Mutating a minibinder against a Flavobacterium DUF2750 protein

The target is a DUF2750 domain-containing protein from Flavobacterium. Its binding site consists mostly of loops, along with a short stretch of strand.

Target sequence: MKDDIQIIQRHQEFIKTICQTEKIYTLAKEEYYSLSYTNNYQDEEGNPIQLLCVWSQKKYAQTCQDDEWASYQIEEIDLVDFIENWCIGLDSDAMMAGVEFDQNLYGYEADPLELILEIIEYLKIIKKELKLSHYKNLNDLSQKIKEVLD

The starting binder is a helical, 66-residue minibinder: SELEELLAMSEGELRKYFNRFRDRVLEEFQGKLSKEERQELYRILRQIKDILFELHEEYQALLAQQ

Co-folded model of the target and the binder:
Amino acid sequence: MKDDIQIIQRHQEFIKTICQTEKIYTLAKEEYYSLSYTNNYQDEEGNPIQLLCVWSQKKYAQTCQDDEWASYQIEEIDLVDFIENWCIGLDSDAMMAGVEFDQNLYGYEADPLELILEIIEYLKIIKKELKLSHYKNLNDLSQKIKEVLD
Amino acid sequence: SELEELLAMSEGELRKYFNRFRDRVLEEFQGKLSKEERQELYRILRQIKDILFELHEEYQALLAQQ
């Protein structure tokens, strides 16, 4: 209801902000990342699905540095690295992204491939190009993702 | 009591408490359960969530009657 609207709005602002700043944040300690489990999804066999929590701003990530994540540090991820490596890796591991979780660990739960497509679409709207390392360009990446999602 | 403290939380705080609890349980048994056992654990955790939030709603309604 009204919570769902706020979550969707935070997700839209996440996309906008990271396309402008080209930075994403997560919480990390050594090899460990701010992982949780989805509230809204399970795989086809009824298994729990993990998610990686990500934020558009350091201050949002800071609100979640408590409990198990109290000793975690904010790690910055470049947008190119996020779409080419992090999101692709999440999909490969059958994980999702937790986008802009608030201090109560409530937020948007995104499919990582769909998330890449949303990012690319917004980048096209603002006419921003990125130099990719593993793909020819944004259109090439978008096409390959759409073929997988088909 | 501890239960009363949980039920007096806001819905958001209780959701955080449960999500942390769920994650701790799933992590504790990672690699220790068969596929079927892990599915059943996850089903049980969802049932616990439903019961907890039902009790929370009832408790909050009782508080509002005061």

On the target, the strand supplies Ser36 and Tyr37, and the loops supply an acidic run (Asp66, Asp67, Glu68), Gln103 to Tyr106, and Glu45 to Pro48. The binder meets them with its second and third helices. All structures and binding effects here are predictions, and experiments could disagree. Each design mutates the working design, meaning the best binder so far.

The first design is Lys35Tyr, at a helix 3 lysine that forms a salt bridge with target Glu45. It is expected to reduce affinity. The variant cannot be placed reliably on the target, so blaming the lost charge pair is only an inference.

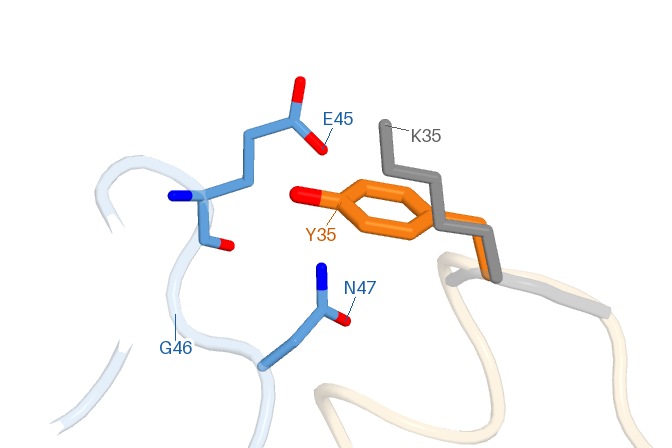
Lys35Tyr overlaid on the earlier pose near target Glu45 and Asn47, with the old side chain gray, the new one orange and target residues blue. Only one of the repeated predictions is pictured each time, with dashes for its possible hydrogen bonds; a bond that most other predictions lack is treated as absent in the text.

Asp23Leu replaces a helix 2 residue that hydrogen bonds to target Ser36 and rests against Tyr37. It scores below the start, with no dependable binding mode. Leucine's side chain cannot hydrogen bond, which probably matters beside the serine.

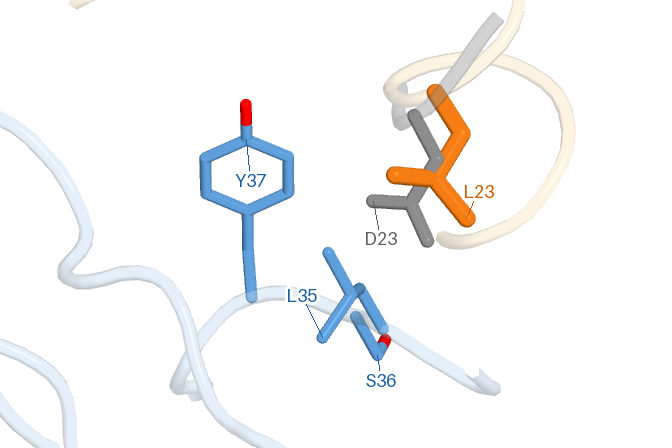
Asp23Leu beside target Leu35, Ser36 and Tyr37.

Arg20Trp, Arg24His and Lys35His come together. Binder Arg20 pairs with the target's acidic run and lies against its Trp69 and Leu105, while Arg24 pairs with target Glu68 and Lys35 with target Glu45. The combination is computed to be unfavorable. Its placement is uncertain, but removing positive charge opposite so many carboxylates is a plausible cause.

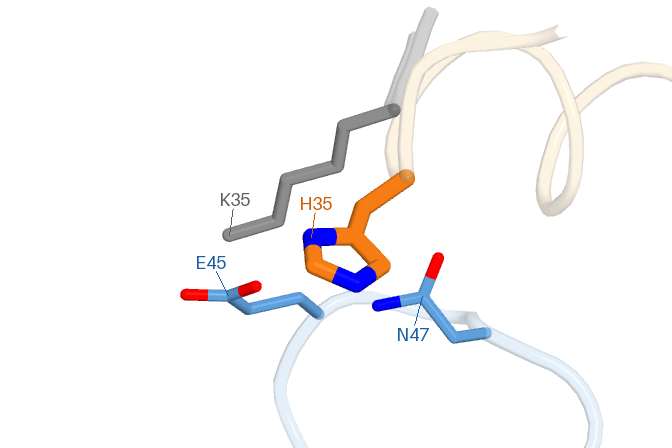
Lys35His overlaid on the earlier pose near target Glu45 and Asn47.

Arg15Asn changes a helix 2 residue lying against target Tyr106, and Asp23Asn revisits the partner of target Ser36. This design comes out ahead in the prediction and becomes the working design. Asn15 keeps the tyrosine contact and adds a hydrogen bond to the backbone of target Asn104, while Asn23 still bonds to the serine. Binder Arg20 gains a bond to the target's Cys64 backbone, and Lys16 loses one to its Gln103 backbone. The new bonds may help, as may a neutral amide facing an acidic target, but neither mutation is isolated.

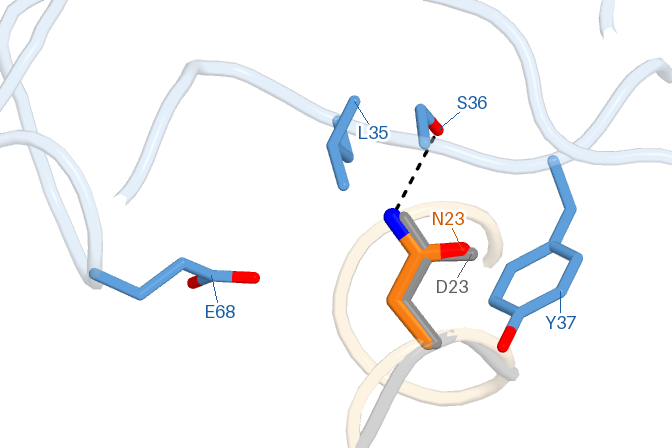
Asp23Asn with target Ser36, Tyr37 and Glu68.

Next are Lys16Met and Tyr42Val. The lysine, on helix 2, pairs with target Asp66 and touches Asn104 and Leu105; the tyrosine, on helix 3, covers target Asn47 and Pro48. The result is expected to be a much weaker binder. No clear complex emerges, and lost charge, lost packing or both could be responsible.

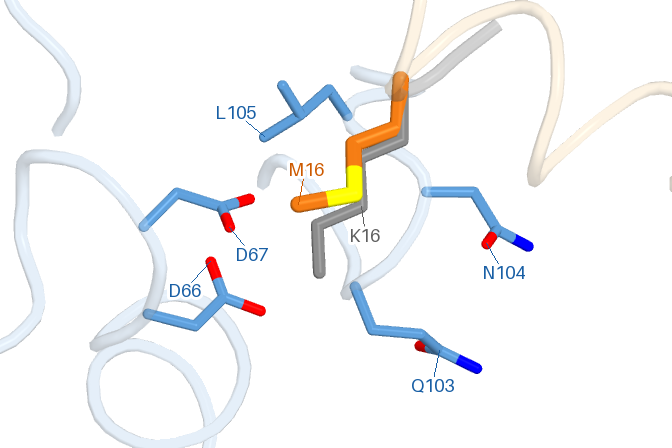
Lys16Met overlaid on the earlier pose near target Asp66, Asn104 and Leu105.

Ser1Asp, Leu26Ile and Lys35His alter the binder's free N-terminus, a helix 2 contact with target Tyr37 and Pro48, and the salt bridge to target Glu45. They score far below the working design. Without a trustworthy arrangement, the contacts cannot say why.

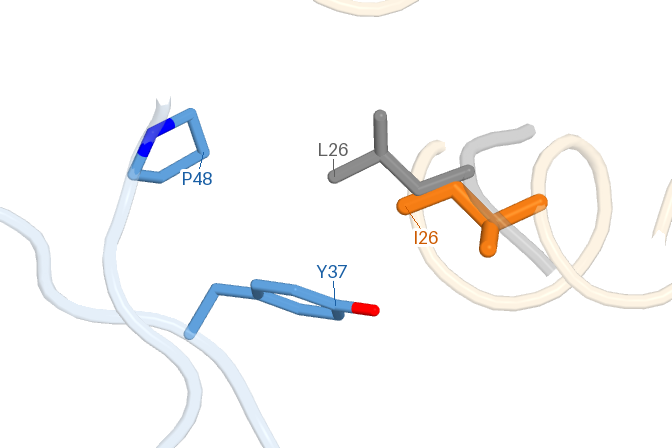
Leu26Ile beside target Tyr37 and Pro48.

Glu27Asp shortens a helix 2 side chain that hydrogen bonds to target Tyr37. It is expected to enhance affinity and is carried forward. The bond remains, so the contacts do not explain the gain; perhaps the shorter chain gives up less freedom in making it.

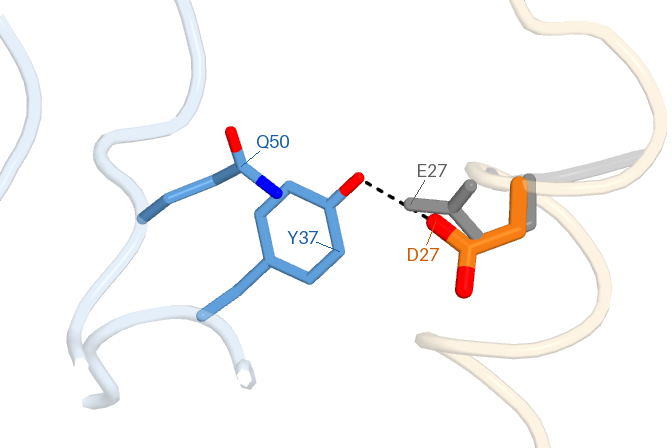
Glu27Asp with target Tyr37 and Gln50.

Asn15Asp, Lys16Ile and Arg20Met change the binder residues facing the target's acidic run and its Asn104 to Tyr106 loop. The design falls far behind in the prediction, with its position unresolved. Removing two positive charges and adding a negative one likely suits this surface poorly.

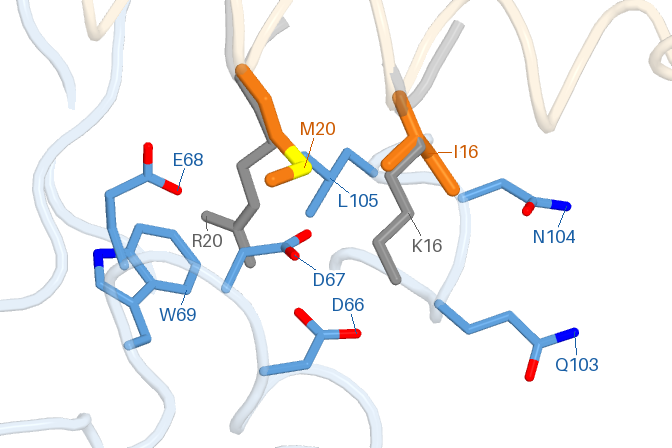
Arg20Met and Lys16Ile overlaid on the earlier pose near target Asp66 to Trp69 and Gln103 to Leu105.

Arg46Lys and Lys49Met affect helix 3 residues that only graze target Asn39 and, for the arginine, Gln42. The pair is computed to be strongly unfavorable, and no reliable complex results. Such light contacts do not explain a loss this large.

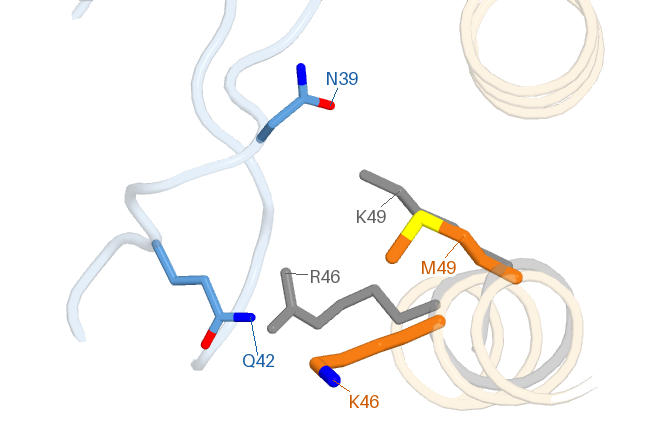
Arg46Lys and Lys49Met near target Asn39 and Gln42.

Another design combines Asn19Val, Lys35His and Leu62Ala. Binder Asn19 sits against target Leu105, Lys35 by now only brushes target Glu45 and Asn47, and Leu62 has no lasting contact. It scores above the working design and replaces it. Val19 plausibly gives the leucine a better hydrophobic partner, and His35 contacts and hydrogen bonds to target Glu45, although binder Arg38 and Gln39 let go of target Tyr37 and Asn47, respectively. The credit cannot be divided, but a lysine at 35 is evidently dispensable here.

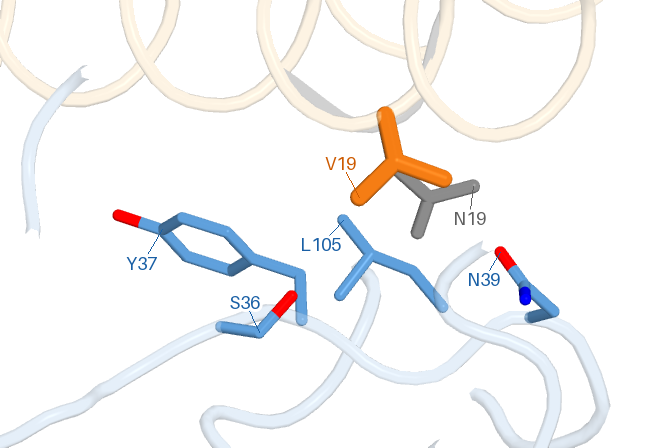
Asn19Val among target Ser36, Tyr37, Asn39 and Leu105.

Leu26Ile returns, now with Phe29Tyr. The leucine leans on target Tyr37, while the phenylalanine makes no steady target contact. This is expected to be a stronger binder, and both mutations are kept. Ile26 still meets that tyrosine, Tyr29 stays off the interface, and His35 loses its hydrogen bond to target Glu45. The contacts offer no clear reason for the gain, but one mutation can fare very differently in different company.

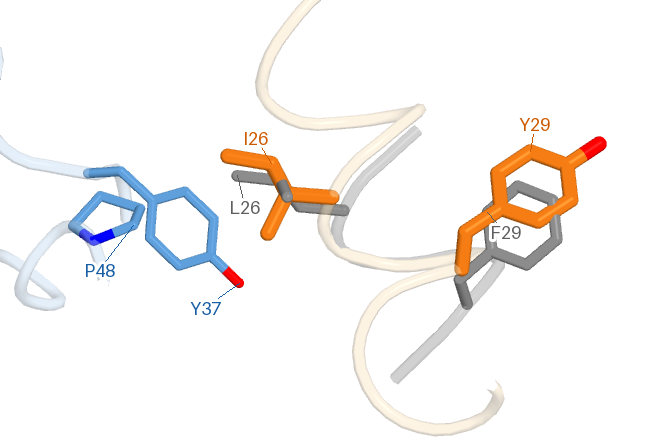
Leu26Ile and Phe29Tyr with target Tyr37 and Pro48.

Ile26Tyr and Tyr42Asp change the packing against target Tyr37 and against target Asn47 and Pro48, respectively. Together they are expected to reduce affinity. Tyr26 reaches target Pro48 as well as Tyr37, and binder Arg38 picks up target Asn47, but Asp42 only skims target Gly46 and Pro48. Losing the ring at 42 may outweigh the additions.

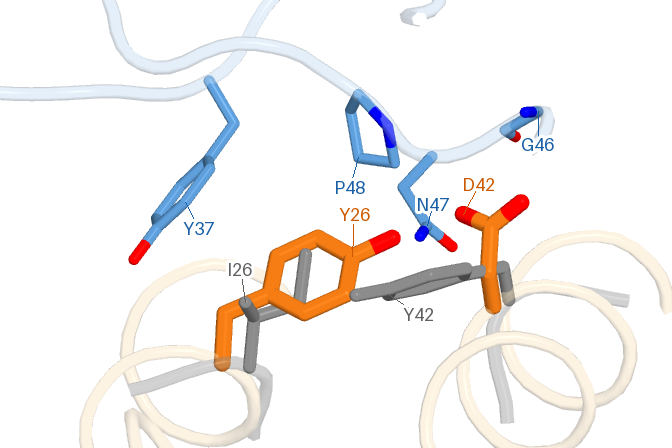
Tyr42Asp and Ile26Tyr near target Tyr37 and Gly46 to Pro48.

Of the residues changed by Ser1Asp, Ile44Ala and Arg46Asp, only the arginine touches the target, faintly, at Gln42. The design scores about level with the working design and is not adopted. None of the new residues holds a contact, though binder Arg22 gains a bond to the target's Thr38 backbone. Position 46 apparently needs no positive charge in this setting.

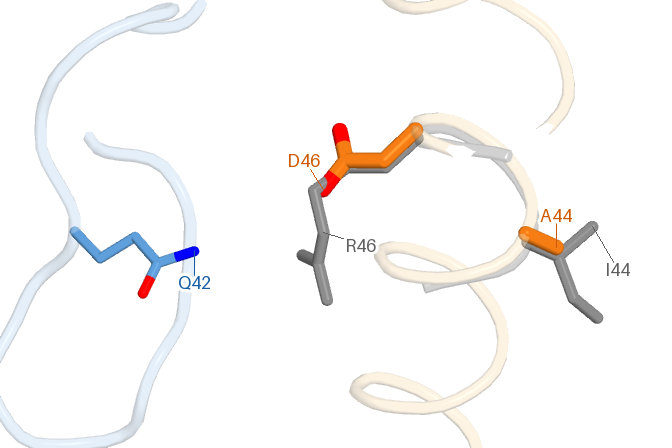
Arg46Asp and Ile44Ala with target Gln42.

Glu11Phe and Arg20Asn pair a marginal contact at target Tyr106 with the arginine spanning the acidic run. Affinity is expected to drop sharply. The binding mode is uncertain, but asparagine is neutral and probably too short to replace the arginine's network; the phenylalanine may also contribute.

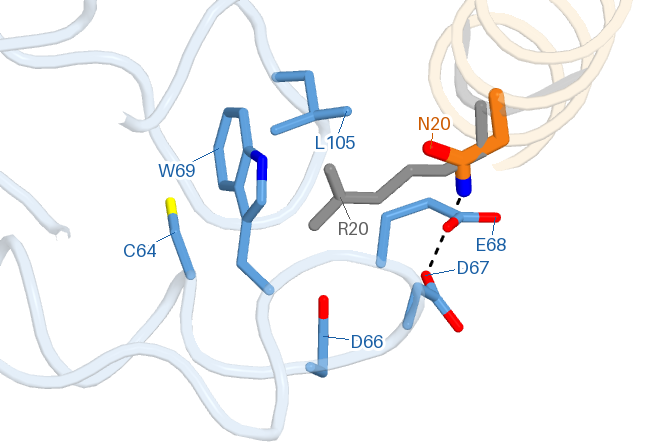
Arg20Asn with target Cys64, Asp66 to Trp69, and Leu105.

Glu13Gln neutralizes a helix 2 residue that just reaches target Asn104. Predicted affinity is essentially unchanged, so the working design stays. Glutamine makes the same glancing contact, suggesting that this charge matters little.

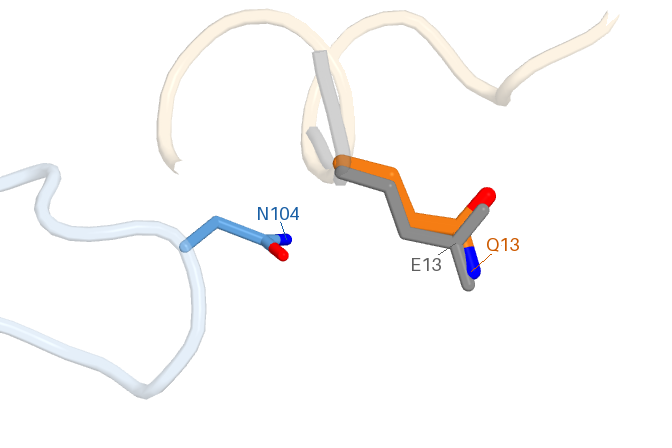
Glu13Gln beside target Asn104.

Glu11Tyr, Lys16Arg and Val19Phe enlarge residues that, in order, graze target Tyr106, pair with target Asp66 and contact target Leu105. They come out far behind in the prediction, without a settled placement. Since position 16 stays positive, crowding is a reasonable guess.

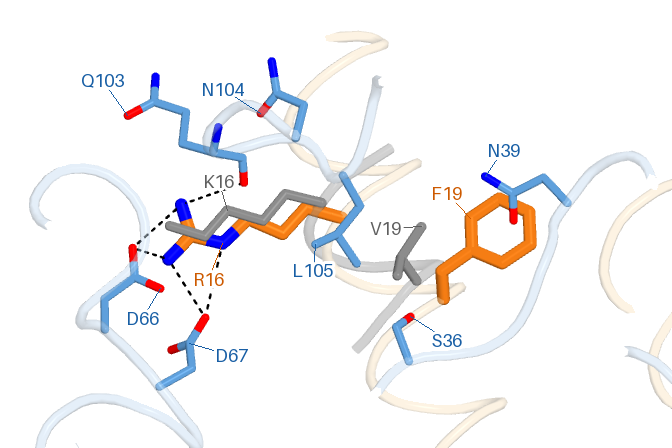
Lys16Arg and Val19Phe near target Ser36, Asp66, Asn104 and Leu105.

Ser10Thr, in a loop, and Glu40Ala and Ile44Ala, in helix 3, replace residues with no lasting target contact. The set is computed to be roughly neutral and is not kept. The replacements also stay clear of the target, which likely explains the result.

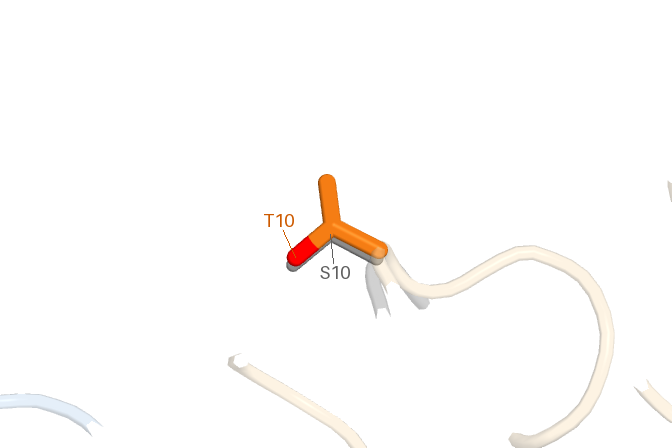
Ser10Thr, with no target residue close enough to draw.

The best design overall carries Arg15Asn, Asn19Val, Asp23Asn, Leu26Ile, Glu27Asp, Phe29Tyr, Lys35His and Leu62Ala. It is expected to be a much stronger binder than the start, and its interface is predicted with confidence.

Final sequence: SELEELLAMSEGELNKYFVRFRNRVIDEYQGKLSHEERQELYRILRQIKDILFELHEEYQAALAQQ

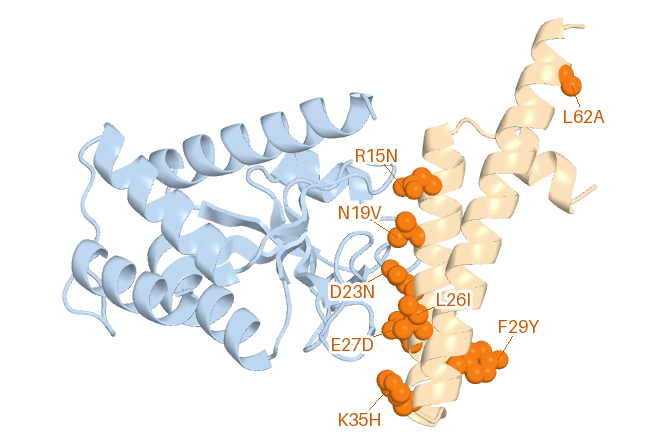
The final complex, with the target pale blue, the binder pale orange and side chains that differ from the start as orange spheres.

The predictions favor a binder whose second helix presents positive charge to the target's acidic run through Lys16, Arg20 and Arg24, although these were only ever mutated alongside other residues. Nearby, they favor compact side chains, with Asn15 bonding to the target's Asn104 backbone and Val19 against its Leu105. Around target Ser36 and Tyr37, binder Arg22, Asn23 and Asp27 supply hydrogen bonds and Ile26 supplies hydrophobic packing. On helix 3, His35, a hydrogen-bonding Gln39 and an aromatic Tyr42 cover the target's Glu45 to Pro48 loop.

The predictions argue against leucine at binder position 23 and tyrosine at 35. They also disfavor combinations that strip charge from 16 or 20, add bulk at 16 and 19, or remove the ring at 42.